Engineer: The target is dUTPase from Mycoplasmatota.

Target sequence: MNLKKIFEMQRELDKAIINRNDVDASNSKITQAEFDEMKLLATLVETAEFANEVQSFKYWKANKTVNREKALEEFADILHFIGSFAYKYNVEPDIEPLILSNNVNRQICLLFSTISSAINNLNKYVIAQMLAIALGVAKLLNYSEDEIIHWYYVKNKKNYERIKERY

Starting minibinder: MKMQIMRNKTGVTVVVTIKEDAEKAEEYLKKKFPEVHVLEIELPDEDTGKPISYFFLSVDIKDKTDKEADELKEKIAKDVEKLIKQ

Predicted starting complex, target first:
Amino acid sequence: MNLKKIFEMQRELDKAIINRNDVDASNSKITQAEFDEMKLLATLVETAEFANEVQSFKYWKANKTVNREKALEEFADILHFIGSFAYKYNVEPDIEPLILSNNVNRQICLLFSTISSAINNLNKYVIAQMLAIALGVAKLLNYSEDEIIHWYYVKNKKNYERIKERY
Amino acid sequence: MKMQIMRNKTGVTVVVTIKEDAEKAEEYLKKKFPEVHVLEIELPDEDTGKPISYFFLSVDIKDKTDKEADELKEKIAKDVEKLIKQ
């Protein structure tokens, strides 16, 4: 899948977020390492919210009816944070999906483990692996490339609206 | 899982789950490429609960056409598969 448009849109959104943070003096002294750790933590949180919409881990539930659009919306939130790293680290945007397990719970756990490993070693290789594994989850759930791009666009617009409301 | 291999325009990644296979793949790649990046992710095996590792071995390739990148990916896959089977 070619993610070039997603990386470009995320770059522009990140500029808007950074400009707001430059006006907030409490954030002006955060180191790059602290900021990267905050973004990795946010990526883990969004991955958990996505898993919660997929519902496949909820062994106690008899009815696991999924809201597909809500799940795609949460998947787009994952791509916002990984896309931020990807453009910063010059990751090649043409990424092949990587499926390591046909069990969607296992594949999501592999995504969590890959993101967590980056806390100690953030680089272009681990970021590309996050994207490949995330696209592997999308393949298992039959998300089309058009659906992924569409819901990223919807969430990107919402994120710009949230920036304006906080002015 | 045997071996998986993926690429983009600037990189190839080999994925194996056996340490000996990862060592063979790393040695092969080090002869062909200036740097080899290795990431290991350990999880419990789905069937046994014992530790299993995923080894991701990545190399940079120069910018290539899709055809050239596919040919290089296929060559690496064939060569590594042959080494792993020994």

Analyst: The structures and outcomes here are all computed predictions, not measurements.

Engineer: Does p.His37Thr weaken the binder's hold on the target?

Analyst: Yes, predicted binding is weaker. His37, on the binder's third strand, hydrogen-bonds to target Asn123 and rests against target Tyr125. Threonine keeps the tyrosine contact but loses the bond, probably because it is too short. His37 stays.

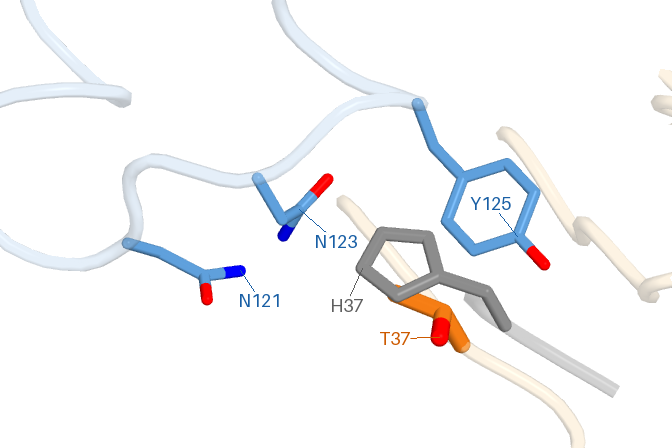
Position 37 in p.His37Thr with target Asn121, Asn123 and Tyr125, the old side chain gray, the new one orange and the target blue. The close-ups each come from a single predicted structure, whose polar contacts are dashed; some don't hold up in repeat predictions, and the text doesn't count them.

Engineer: How does p.Lys50Glu change binding?

Analyst: It leaves modelled binding about as is. Neither side chain at this fourth-strand position makes lasting contact with the target, which may be why reversing the charge matters little. The incumbent stands.

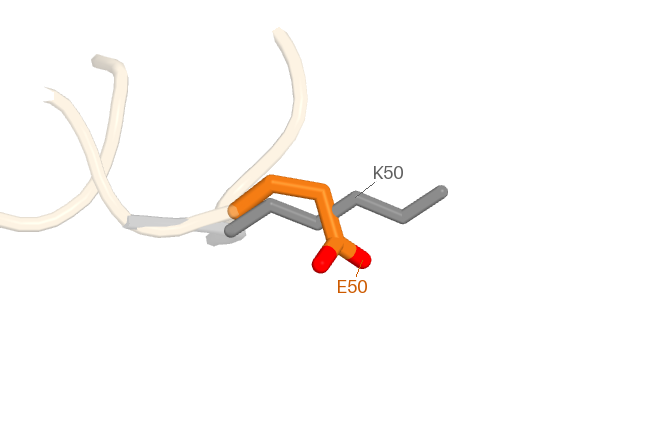
The site of p.Lys50Glu, with no target residue near enough to draw.

Engineer: Tighter, looser or the same with p.Met1Lys?

Analyst: Much the same, as predicted. The binder's terminal methionine lies against target Leu100, and lysine gives up that hydrophobic contact, so it seems dispensable. Met1 is retained.

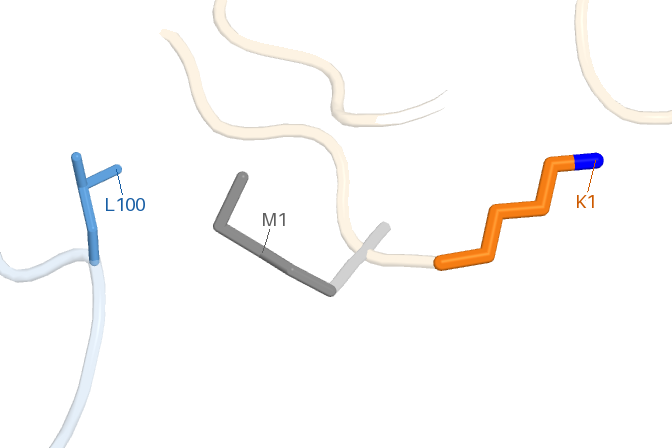
A view of p.Met1Lys with target Leu100.

Engineer: What happens to binding with p.Asn8Ser?

Analyst: Predicted binding increases. In the loop after the binder's first strand, asparagine touches target Glu92, whereas serine meets target Ile95. Next door, binder Arg7 gains a backbone-to-backbone hydrogen bond with target Glu96. The smaller side chain may let the two backbones pair more closely. This variant becomes the incumbent.

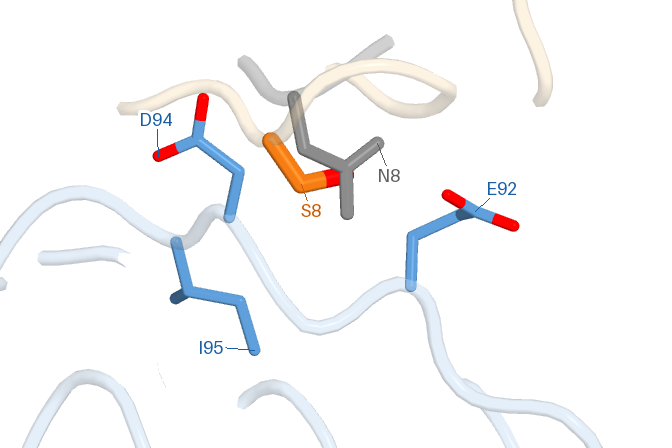
The substitution p.Asn8Ser beside target Glu92, Asp94 and Ile95.

Engineer: Does p.Thr10Val leave binding unchanged?

Analyst: Yes, essentially unchanged in the model. Both residues in this binder loop lean on target Glu92 and are similar in shape, so the threonine hydroxyl appears to add little. Thr10 remains.

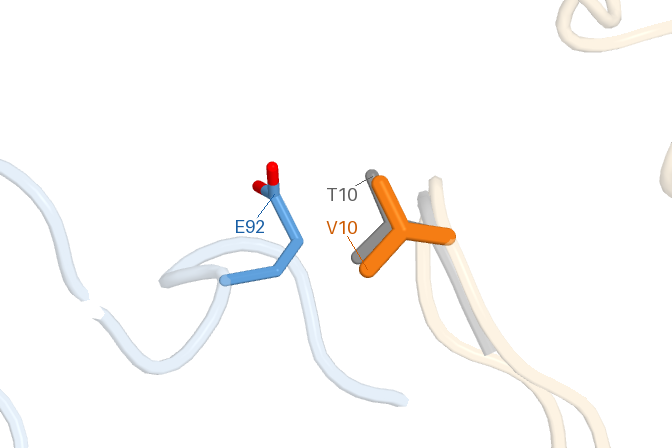
A close-up of p.Thr10Val with target Glu92.

Engineer: What's the verdict on p.Thr10Ile?

Analyst: Unfavourable, with weaker predicted binding. Isoleucine still touches target Glu92, but binder Arg7 no longer nestles against target Glu96. Since valine is tolerated, the extra bulk may be unsettling the loop. The incumbent holds.

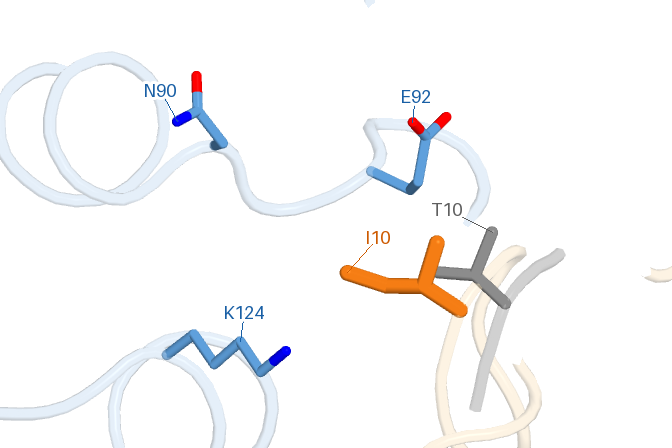
Position 10 in p.Thr10Ile, with target Asn90, Glu92 and Lys124.

Engineer: Does p.Arg7Phe/p.His37Ser/p.Glu46Ser/p.Asp60Leu make a weaker binder?

Analyst: Yes, far weaker by prediction. Phe7 loses the backbone hydrogen bonds to target Glu96, Ser37 the bond to target Asn123, and Ser46, in a loop, the bond to target Ser101. On the fourth strand, Leu60 stays against target Lys124 and Tyr125 but cannot reproduce aspartate's salt bridge to the former or hydrogen bond to the latter. With so much polar chemistry removed together, no single substitution can be blamed, and none is kept.

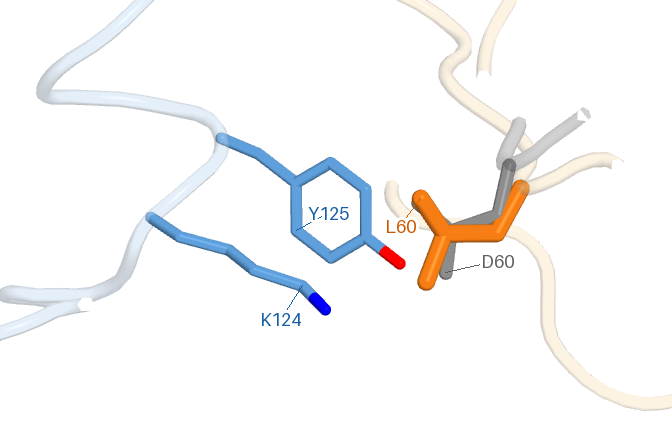
The p.Asp60Leu part of this variant, with target Lys124 and Tyr125.

Engineer: Briefly, what does p.Leu39Asn do?

Analyst: It boosts computed binding. Leucine, on the binder's third strand, only grazes target Ser117, Val126 and Gln129. Asparagine hydrogen-bonds to that glutamine, so an amide seems to suit this partly polar patch better than a loosely fitted hydrocarbon. Asn39 joins Ser8 in the incumbent.

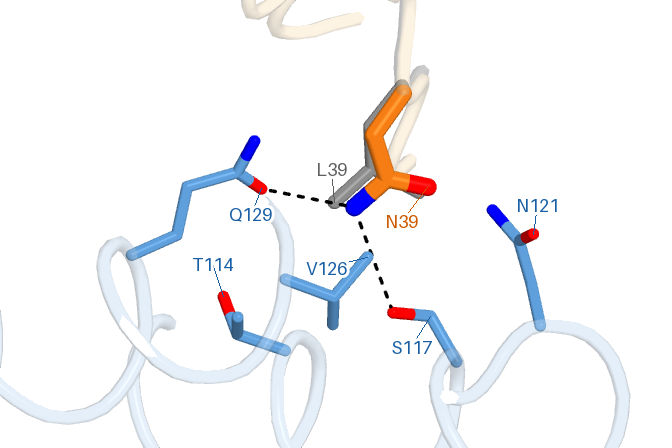
The substitution p.Leu39Asn among target Ser117, Val126 and Gln129.

Engineer: Is binding tighter, looser or the same with p.Gln4Lys/p.Ile18Gly/p.Val38Ile/p.Leu43Met?

Analyst: Tighter, the prediction says. On the first strand, Lys4 touches target Leu100 just as glutamine does. Binder positions 18, in a loop, and 38, on the third strand, have no stable target contact before or after. Further along that strand, Met43 keeps leucine's contacts with target Arg106 and Leu110 and also reaches target Cys109. That alone cannot assign the credit, and all four substitutions enter the incumbent.

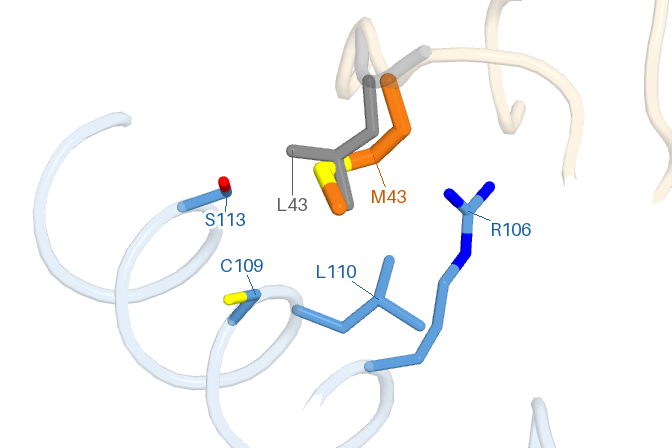
The p.Leu43Met part of this variant, with target Arg106, Cys109 and Leu110.

Engineer: If p.Gly11Phe goes in, what happens?

Analyst: Expected binding decreases. Glycine, on the binder's second strand, makes no sustained target contact, while phenylalanine reaches target Tyr125 and Ala128. However, binder Met6, Arg7 and Ser8 lose contact with target Ala132, Glu96 and Ile95, respectively. The ring may wedge that stretch away from the target. Gly11 stays.

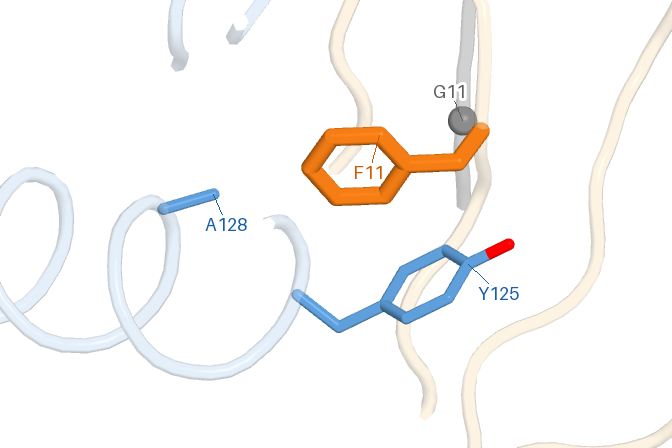
A view of p.Gly11Phe with target Tyr125 and Ala128.

Engineer: On the present incumbent, does p.His37Thr leave binding unchanged?

Analyst: No, predicted binding goes down. Threonine again keeps target Tyr125 and loses target Asn123, and binder Arg7 loses its backbone pairing with target Glu96. New hydrogen bonds, from binder Lys4 to the backbone of target Ile99 and from the binder's Ile38 backbone to target Asn121, apparently don't compensate. His37 is retained.

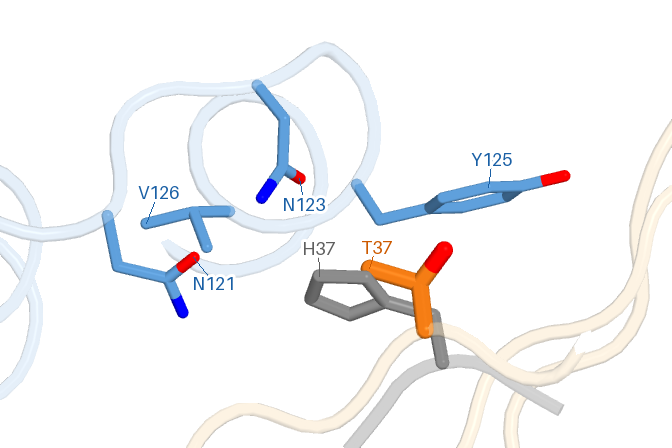
The substitution p.His37Thr near target Asn121, Asn123, Tyr125 and Val126.

Engineer: And the verdict on p.Arg7Phe/p.Ser8Ile/p.Val12Ile/p.His37Lys?

Analyst: Very unfavourable, with much weaker modelled binding. Phe7 only brushes target Glu96, without arginine's backbone bonds. Ile8 keeps target Ile95 but trades target Glu92 for Ala128, and binder Lys9 loses its backbone bond to target Asp94. Position 12, on the second strand, stays out of contact, and Lys37 misses target Asn123. Lost backbone pairing plausibly contributes, though the causes can't be separated. The incumbent stands.

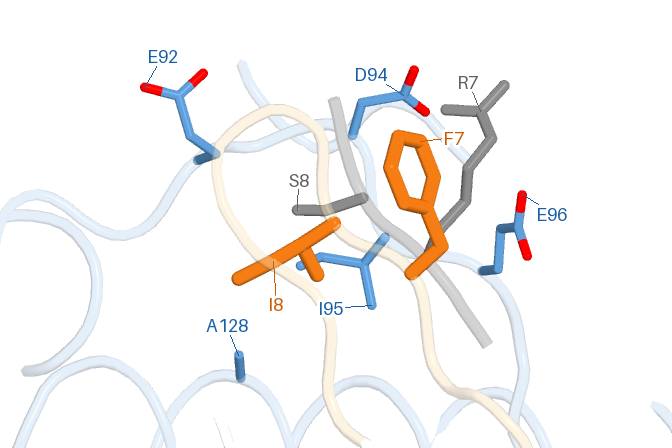
The p.Arg7Phe/p.Ser8Ile pair with target Glu92, Asp94, Ile95, Glu96 and Ala128.

Engineer: Is the binder weaker with p.Arg7Leu/p.Ser8Ala/p.Lys9Glu/p.Glu46Tyr?

Analyst: Yes, it is predicted to be far weaker. Leu7 keeps only part of arginine's backbone bonding to target Glu96, and Ala8 scarcely reaches target Ile95. Glu9 loses the backbone bond to target Asp94 and puts a negative charge near target Glu92, a likely repulsion. Tyr46 still meets target Arg106 but drops the bond to target Ser101. Any of these could contribute, and none is carried forward.

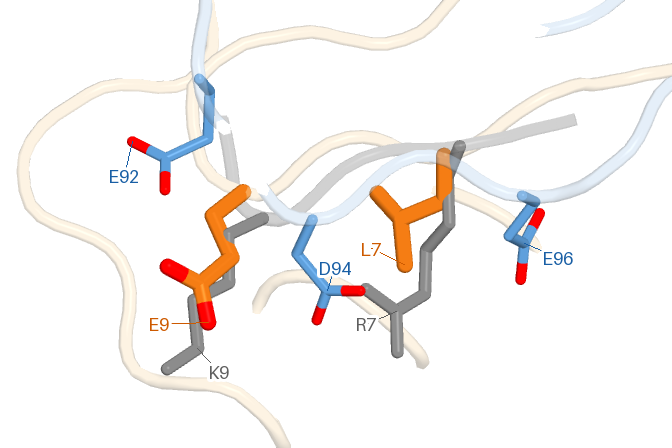
The p.Arg7Leu/p.Lys9Glu pair with target Glu92, Asp94 and Glu96.

Engineer: How does p.Val15Ile/p.Asn39Ser/p.Ile41His/p.Asp60Phe affect binding?

Analyst: It sharply erodes computed binding. On the second strand, Ile15 keeps target Leu98 but loses target Leu100. Ser39 still bonds to target Gln129, but not to target Ser117, which asparagine also reaches in the incumbent. On the third strand, His41 meets target Leu110 and Thr114 instead of Ser113. Phe60 forfeits the salt bridge to target Lys124 and the bond to target Tyr125. The lost polar bonds are suspects, but none is isolated. The incumbent holds.

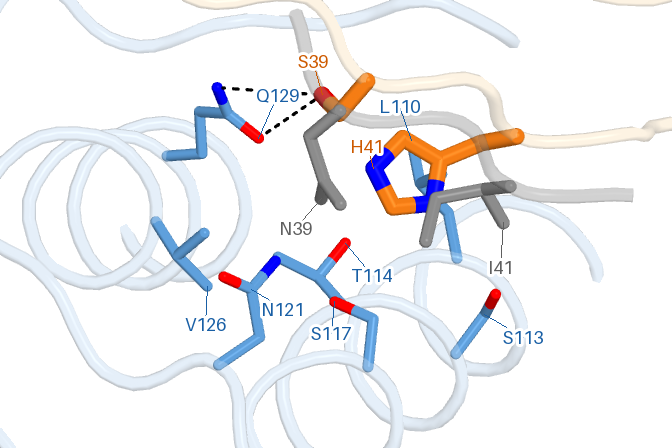
The p.Asn39Ser/p.Ile41His pair with target Leu110, Ser113, Thr114, Ser117 and Gln129.

Engineer: Tighter, looser or the same with p.Met43Leu?

Analyst: About the same in the prediction. Restoring leucine keeps target Arg106 and Leu110 and gives up target Cys109. Methionine alone is therefore unlikely to explain the gain from its four-substitution variant, which the contacts leave unexplained. Met43 stays.

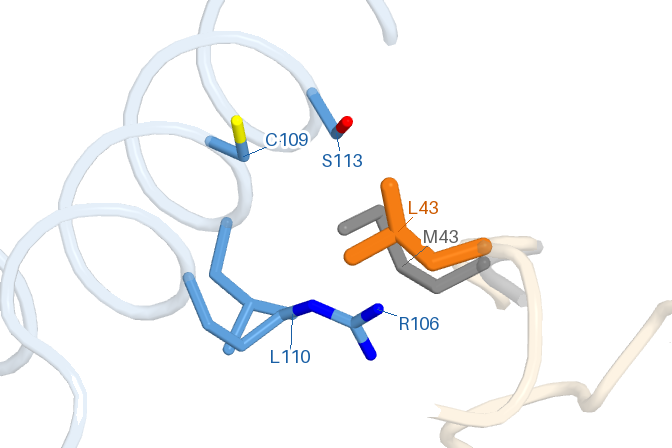
The reversion p.Met43Leu beside target Arg106, Cys109 and Leu110.

Engineer: Which design is best overall?

Analyst: The one carrying p.Gln4Lys/p.Asn8Ser/p.Ile18Gly/p.Val38Ile/p.Leu39Asn/p.Leu43Met, which is predicted to bind far better than the start, with a confidently modelled interface.

Its sequence: MKMKIMRSKTGVTVVVTGKEDAEKAEEYLKKKFPEVHINEIEMPDEDTGKPISYFFLSVDIKDKTDKEADELKEKIAKDVEKLIKQ

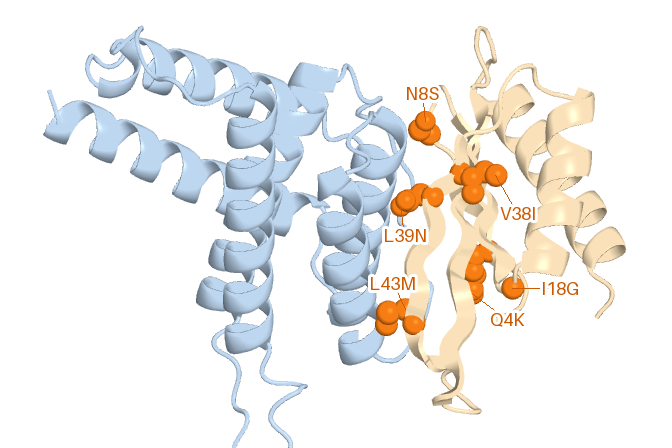
The final complex, target pale blue and binder pale orange, with side chains that differ from the start as orange spheres.

Engineer: What does this target want from a binder?

Analyst: The predictions favour backbone pairing with the target's acidic loop at Asp94 and Glu96, through binder Lys9 and Arg7, with a small serine between them. They favour polar partners elsewhere: binder His37 for target Asn123, and binder Asn39 for target Ser117 and Gln129. Binder Asp60, facing target Lys124 and Tyr125, and Glu46, facing target Ser101, look worth keeping, though they are only replaced in combinations.

Hydrophobic contact comes from binder Met6, Val15, Tyr54 and Phe56, which between them cover target Leu98 and Leu100, and from methionine or leucine at binder position 43 against target Leu110. The predictions disfavour added bulk at binder positions 10 and 11, threonine at 37 and, less certainly, negative charge near target Glu92 or hydrophobic replacements for Arg7 and Asp60.